Designing a minibinder for a bacterial TPR protein

Let us begin with a leucine. It sits near the end of a helix, beside a phenylalanine, offering a patch of hydrocarbon on the surface of our target, a TPR repeat-containing protein from Alphaproteobacteria. Every structure and binding effect described here is predicted by computation, and none has been measured.

Here is the target: MRALAFGIALFWATVAGAVDTPPSTKLPDLSQIRAQIYSGDYETALTGLAELSQTVKHADLYNLLGYTTRKLDRLEDSARWYREALYYDPSHRGALEYQGELFLQTGDLAGAKANLGMLDLFCPTGCPERDTLAKAIAASEKPKG

And here is the starting minibinder, 63 residues long: MNLSREEAKKKLLEAFKKQRRKIRKERGDSSDNDDDLYEIADYIAANYPPPYLSKILKKIEKQ

Modelled complex:
């Protein structure tokens, strides 16, 4: 069964089962967009990110799109962007953490735990992303208020 | 390169177990419950397209 019901197979030549993603393009300077995100100006950041996504193919860009759309409560868009980030770089630590947090937000504890396992594999000596997701999972497993 | 989902699950589980043994040894942790690793490997193998599974395993091999 294909889990590509979200139309992901359509984005790149619109073919389900494509063997490889396109190569990443060069990442432009994101300093201004990152500052907009840091200051909470997510709508402005999203406008810039969406424009760049028309020509830039890079896990770091897709991760920021996932983060920004999640902060704007556009959870379906966020899920799609994080999946894109991890398709380009399955070891992207930020995307693994943030998608894990999105899984928790949408009730998919199994998905969050899978991402924690992936972080354990790709952070062999530990990393802040792994620790943050582990804490979030632990908090979600406490008795429900 | 061409993996069945069952082959991918087996390889993922093996990688997860290897990493967990290393972590336990490094921290002096004597726990032996790996039930969650089976669930994690099953989730990934079931929910991701085969090209993604191949990329994950290739990344693991390059470490």
């Amino acid at each position: 069964m294909r889990a590509l019901a979200f139309g992901i197979a359509l984005f790149w030549a619109t073919v389900a089962g494509a063997v490889d993603t396109p190569p990443s393009t060069k990442l432009p300077d994101l300093s201004q967009i990152r500052a907009q995100i840091y200051s909470g100006d997510y709508e402005t950041a999203l406008t810039g990110l969406a424009e760049l996504s028309q020509t830039v193919k890079h896990a770091d860009l897709y991760n920021l799109l996932g983060y920004t759309t999640r902060k704007l409560d556009r959870l379906e868009d966020s899920a799609r962007w994080y999946r894109e980030a991890l398709y380009y770089d399955p070891s992207h630590r930020g995307a693994l953490e943030y998608q894990g947090e999105l899984f928790l937000q949408t009730g998919d504890l199994a998905g969050a735990k899978a991402n924690l396992g992936m972080l354990d594999l790709f952070c062999p000596t530990g990393c802040p992303e792994r620790d943050t997701l582990a804490k979030a999972i632990a908090a979600s497993e406490k008795p429900k208020g | 390169m061409n993996l069945s989902r069952e082959e991918a699950k087996k390889k993922l589980l093996e990688a997860f177990k290897k990493q967990r043994r290393k972590i336990r040894k490094e921290r002096g942790d004597s726990s032996d419950n790996d039930d969650d690793l089976y669930e994690i490997a099953d989730y990934i193998a079931a929910n991701y397209p085969p090209p993604y599974l191949s990329k994950i395993l290739k990344k693991i091999e390059k470490q």

That leucine is target Leu121. The binder's first helix lays Phe16 against it, while Gln19 hydrogen bonds to the backbone of target Asp120. The second helix gathers Ile40, Tyr43 and Ile44 around target Ala114. The third sets Tyr52, Lys55, Ile56 and Lys59 around target Pro90, with Ile60 reaching Leu121 and Phe122. Each new design is made from the best design so far and compared with it.

We first try F16Y+Y48F+K55H+K59R, which is far inferior by the score. Binder Phe16 had rested on target Gly117 and Leu121, Lys55 had hydrogen bonded to target Thr21, and Lys59 had formed a salt bridge with target Asp89. The variant cannot be placed reliably, so we cannot tell which substitution does the harm.

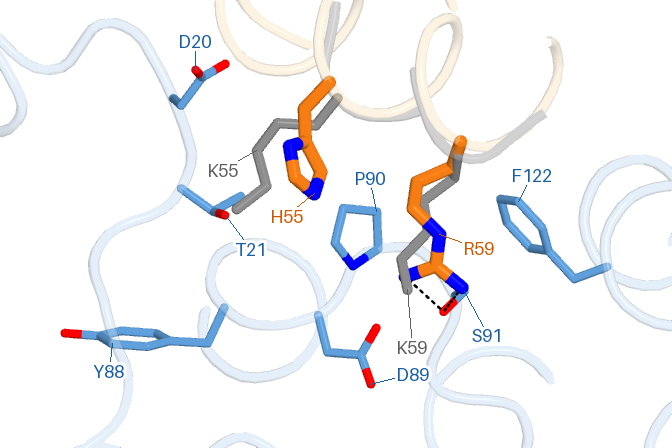
K59R and K55H near target Thr21, Asp89 and Pro90, with old side chains in gray, new ones in orange and target residues in blue. Throughout, dashed lines are the polar contacts of just the one model drawn; a bond that most other predictions lack is treated as absent in the text.

Next comes F16H+I23Y+Y43W+Y48M, predicted to diminish binding greatly. Binder Ile23 and Tyr48 had little or no contact with the target, so suspicion falls on the replacement of the interface rings Phe16 and Tyr43. Without a dependable model of the complex, that remains a guess.

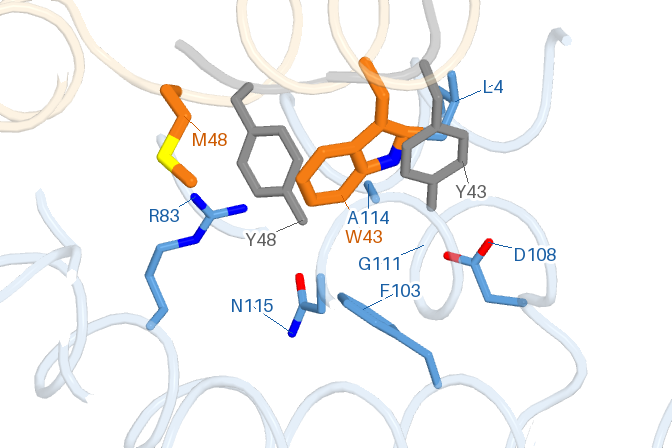
Y43W and Y48M with target Arg83, Phe103, Asp108 and Asn115.

I40N, a single substitution in the second helix, is far inferior by the score. The isoleucine lay against target Lys113 and Ala114, and with asparagine no clear binding arrangement emerges. The two side chains are similar in length, so the likely trouble is a polar amide where hydrocarbon used to meet hydrocarbon.

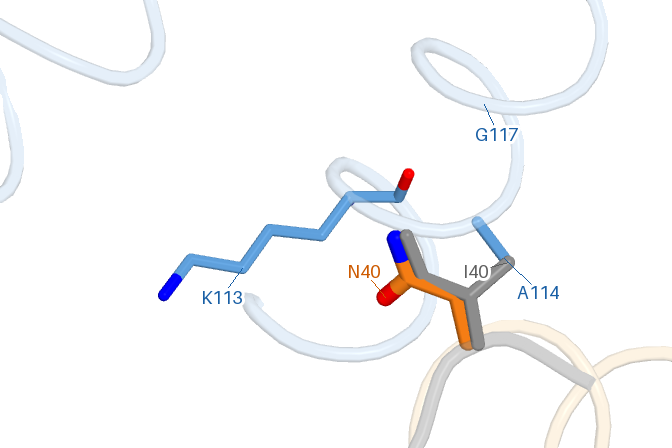
I40N laid onto the earlier design's pose, beside target Lys113, Ala114 and Gly117.

One turn along that helix, Y43W is predicted to diminish binding. The tyrosine covers target Ala110, Gly111 and Ala114 and hydrogen bonds to Asp108. Tryptophan covers the same small residues and reaches target Phe103, but the hydrogen bond disappears and the binder shifts. The extra ring surface apparently does not repay those changes here.

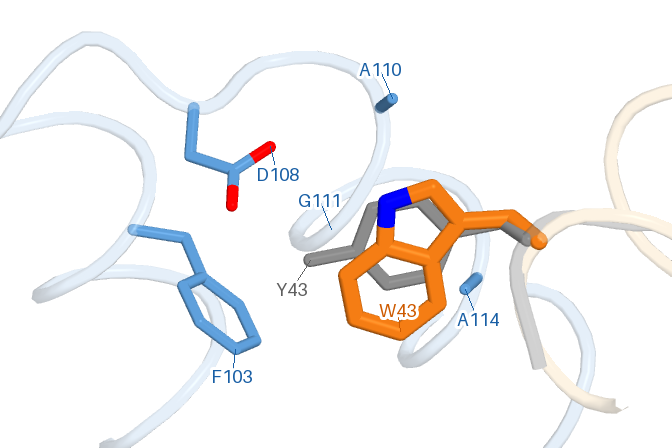
Y43W among target Phe103, Asp108, Ala110, Gly111 and Ala114.

What about Y43F? It is inferior by the score. Phenylalanine is tyrosine without the hydroxyl, and it keeps the packing on target Ala110, Gly111 and Ala114 while losing touch with Asp108. This clean comparison suggests that the hydroxyl's bond to the carboxylate is useful in its own right.

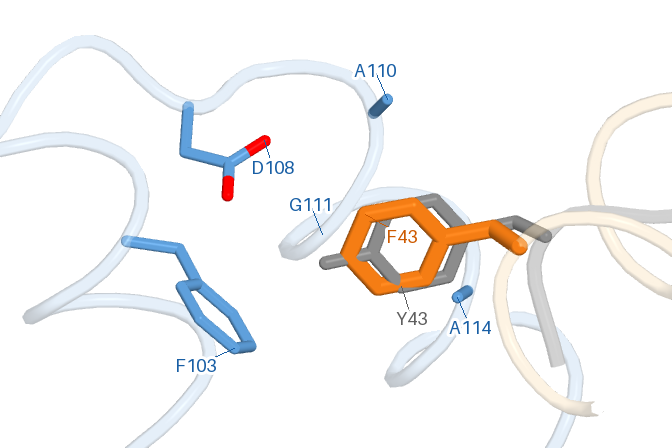
Y43F with target Asp108, Ala110, Gly111 and Ala114.

With F16M+I40F+Y43F+K59V, binding is predicted to diminish sharply. No trustworthy pose is available, though we know that phenylalanine cannot hydrogen bond to target Asp108 and valine cannot pair with target Asp89. Y43F alone costs less, so the other substitutions probably add to the damage.

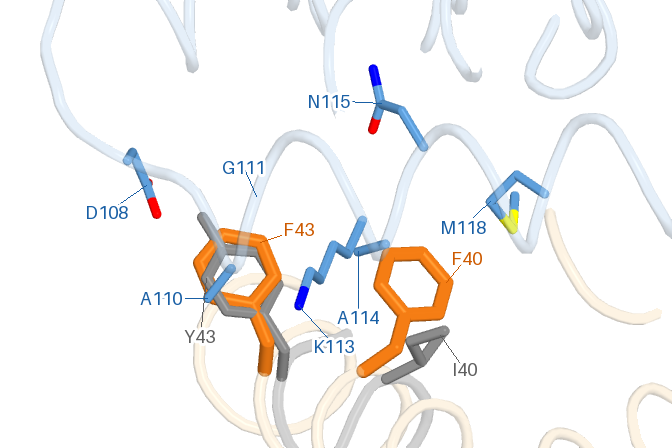
Y43F and I40F laid onto the earlier design's pose, near target Asp108, Lys113, Ala114 and Met118.

Now take Q19K, in the first helix, which is far superior by the score. Glutamine hydrogen bonded to the backbone of target Asp120, whereas lysine lies against Leu121. The binder moves, bringing its Phe16 onto target Met118 and its Ile23 onto target Leu121 and Pro124, while some packing on Gly117, Lys113 and Ala114 is lost. Lysine has a long hydrocarbon stem and makes no salt bridge here, so the gain may come from this rearranged nonpolar packing. We carry Q19K forward.

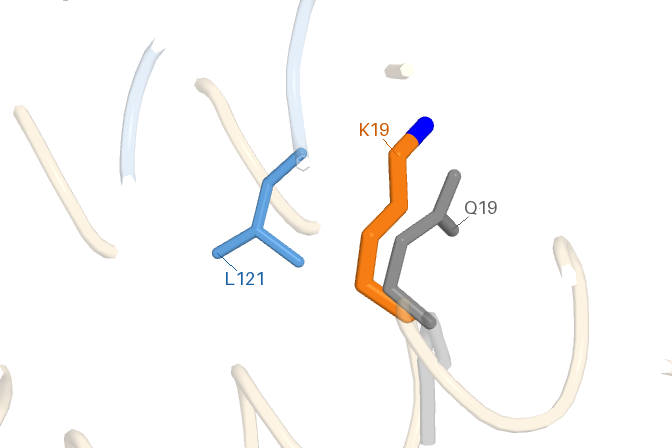
Q19K beside target Leu121, with the earlier binder laid onto the variant's pose.

In the third helix, K59M is predicted to diminish binding. Methionine preserves lysine's packing on target Pro90 and Phe122, but gives up the salt bridge with Asp89 and the contact with Ser91. Binder Ile56 gains a contact with target Met118 without rescuing the design. The positive charge seems to matter in this pose.

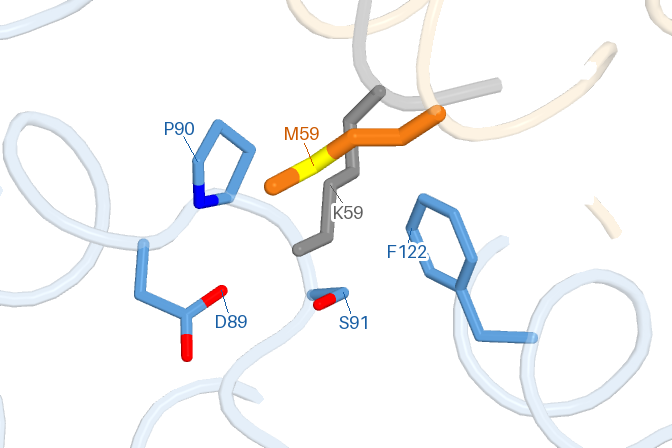
K59M with target Asp89, Pro90, Ser91 and Phe122.

Y43I is far inferior by the score. Isoleucine still meets target Ala110 and Ala114, but loses Gly111 and the bond to Asp108. The binder also shifts, and its Phe16 and Ile23 surrender the contacts they gained with Q19K. Alanine and glycine make a shallow surface, which a flat ring probably covers better than a short, branched chain.

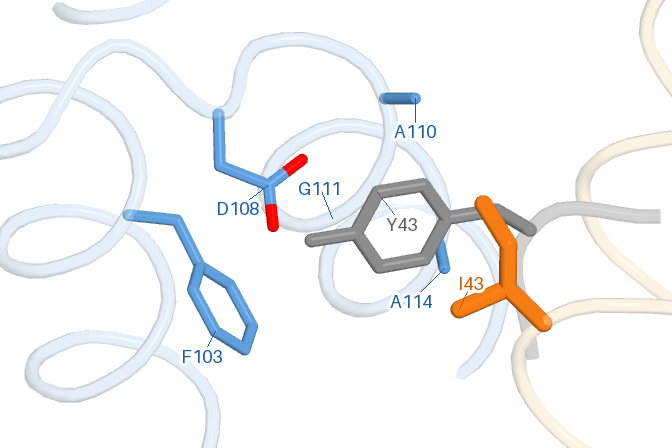
Y43I with target Asp108, Ala110, Gly111 and Ala114.

The combination F16Y+R20L+K55R+K59M is predicted to diminish binding greatly. In a shifted pose, binder Arg55 hydrogen bonds to the backbone of target Tyr87, but position 16 loses target Met118 and position 59 loses its salt bridge. Binder Arg27 pairs with target Asp120 while also approaching the like charge of Arg130. Only K59M has been shown to cost something alone.

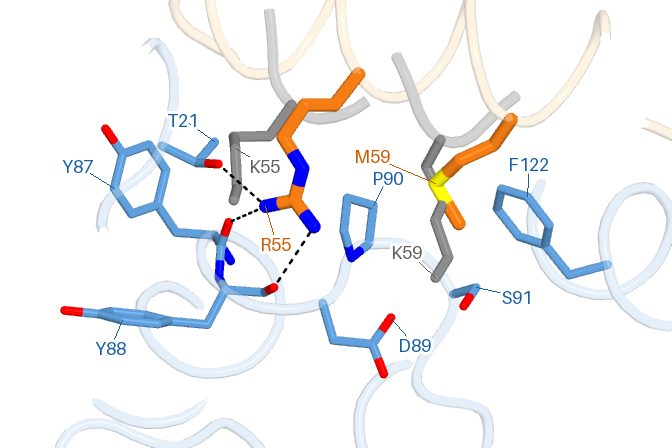
K55R and K59M near target Thr21, Tyr87, Asp89 and Phe122.

Moving to the loop after the second helix, we find Y48W inferior by the score. In the best design so far, the tyrosine leans on target Arg83 and hydrogen bonds to Gln99. Tryptophan keeps Arg83 and adds Leu86 and Tyr87, but drops that bond. Again, broader packing appears not to make up for a lost polar partner.

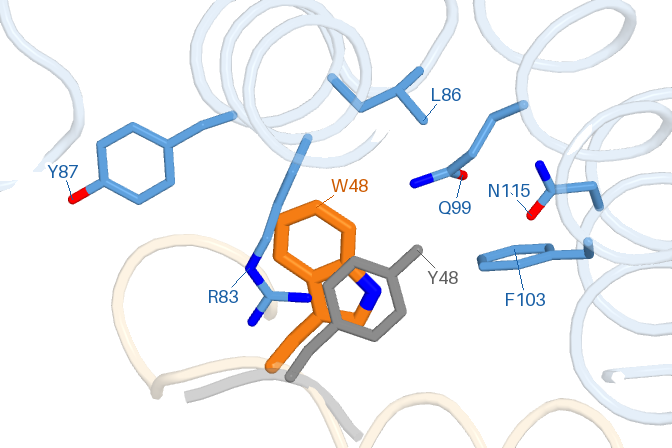
Y48W with target Arg83, Leu86, Tyr87 and Gln99.

For F16H+N47H+Y48F+K55R, the prediction is much diminished binding. Binder positions 47 and 48 lose their hydrogen bonds to target Arg83 and Gln99, and the pose changes, taking binder Ile23 off target Leu121 and Pro124. New bonds do form, including one from His16 to the backbone of target Gly117 and one from Arg55 to target Thr21. The contacts single out no culprit.

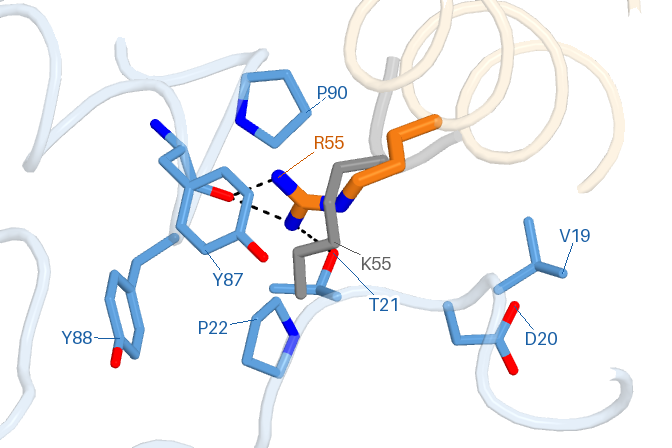
K55R beside target Thr21, Tyr87, Tyr88 and Pro90.

F16Y+K19A+Y48I+K55I comes out far inferior by the score, with no credible placement on the target. Alanine removes the lysine stem that lay on target Leu121, and isoleucine at 48 cannot bond to target Gln99. Either could contribute, as could the other two substitutions.

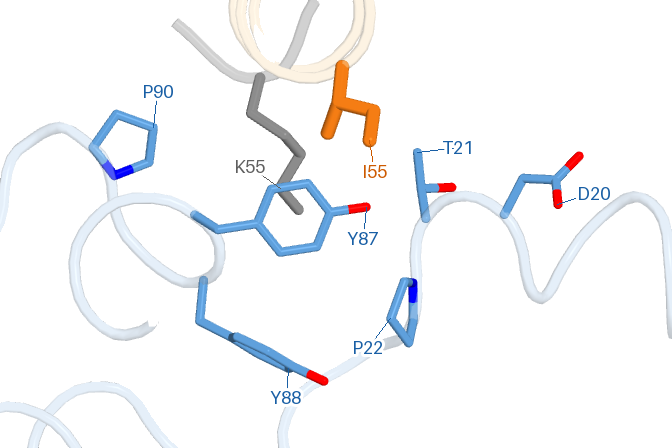
K55I laid onto the earlier design's pose, near target Thr21, Tyr87 and Pro90.

Then we have F16D+K19Y+Y48W+I56L, predicted to diminish binding severely. The new contacts are too uncertain to read. Binder Phe16 had been sitting on target Met118 and Leu121, and a carboxylate would be poorly suited to such greasy company, although this design does not isolate that effect.

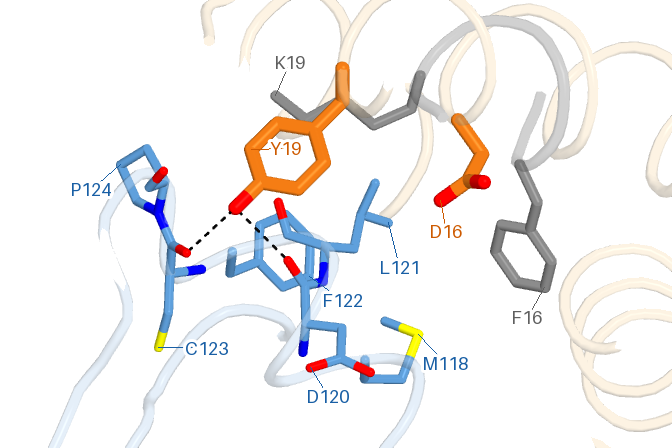
K19Y and F16D with target Met118, Asp120, Leu121 and Phe122.

By the score, I23Q+N47D+K55E+I56N is far inferior, and it yields no convincing complex. Polar amides replace the isoleucines that touched target Leu121, Pro124 and Pro90, and glutamate replaces a lysine near target Asp20. Lost nonpolar packing and charge repulsion are both plausible causes.

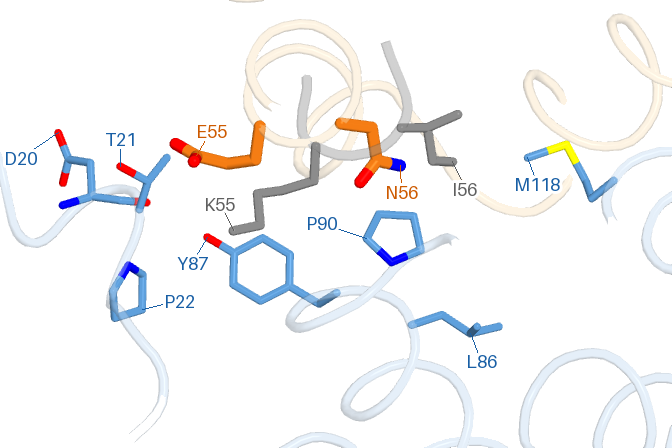
K55E and I56N laid onto the earlier design's pose, near target Asp20, Tyr87, Pro90 and Met118.

Consider R27K+Y43W+Y52V+K55R, which is predicted to boost binding. Where Lys55 simply rested on target Tyr87, arginine hydrogen bonds to Thr21 and to the backbones of Tyr87 and Tyr88, a task that suits its broad guanidinium group. Binder Val52 keeps target Tyr87 and exchanges Arg83 for Pro90. Binder Trp43 trades target Asp108 for Phe103, and Lys27 has no lasting contact. The pose shifts too, moving binder Lys19 from target Leu121 to the backbone of Asp120.

Remember that Y43W alone is unfavorable in the starting design, and that K55R appears in two inferior combinations. The benefit probably depends on context, and we cannot credit any one substitution. All four join Q19K in the best design so far.

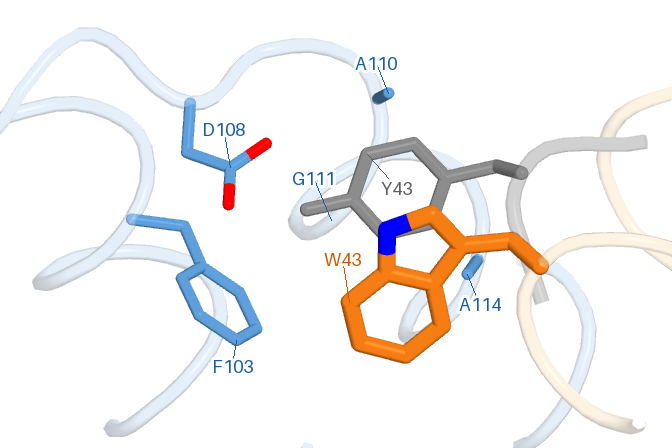
Y43W with target Phe103, Asp108, Ala110, Gly111 and Ala114.

S54E, in the third helix, leaves predicted binding essentially unchanged. Neither serine nor glutamate makes a persistent contact with the target, which probably explains why the added charge matters so little. We keep the serine.

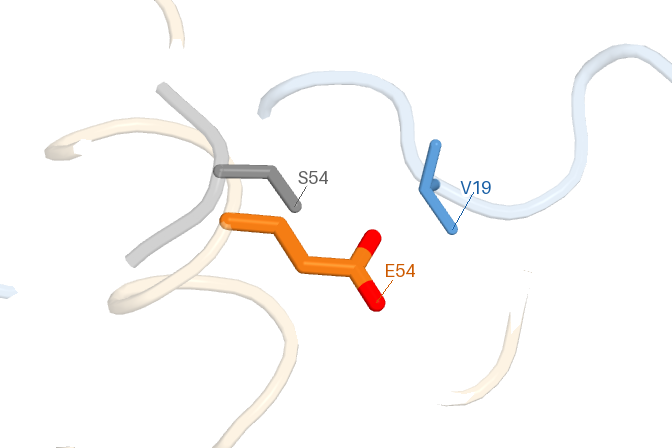
S54E with target Val19.

The best design overall therefore carries Q19K+R27K+Y43W+Y52V+K55R. It is far superior to the start by the score, and its interface is predicted with confidence.

Its sequence is: MNLSREEAKKKLLEAFKKKRRKIRKEKGDSSDNDDDLYEIADWIAANYPPPVLSRILKKIEKQ

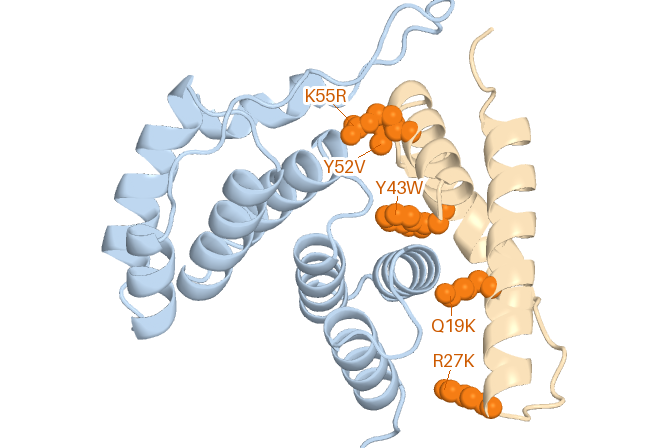
The whole final complex, with the target in pale blue, the binder in pale orange and side chains that differ from the start as orange spheres.

So what does this target want from a binder? The predictions favor nonpolar cover for the target helix running from Ala110 to Phe122, supplied by binder Phe16, Ile40, Ile44, Ile56 and Ile60. Of these, only Ile40 is tested alone, and Ile44 and Ile60 are never varied. At binder position 43, they favor an aromatic ring over the target's alanines and glycine: tyrosine in single comparisons, with tryptophan accommodated in the final combination.

Around that core, they favor long, positively charged side chains on the binder. Lys19, near target Asp120 and Leu121, gives the clearest gain. Arg55, in the company of Val52, links target Thr21 with the backbone of Tyr87 and Tyr88. Lysine is preferred to methionine at 59, although its salt bridge is absent from the final model.

The predictions argue against putting polar residues into the nonpolar core, removing the ring at 43, or trading the hydrogen bonding of Tyr48 for bulk alone. They also counsel care with Phe16, since every design that replaces it fares far worse, though always with other substitutions alongside.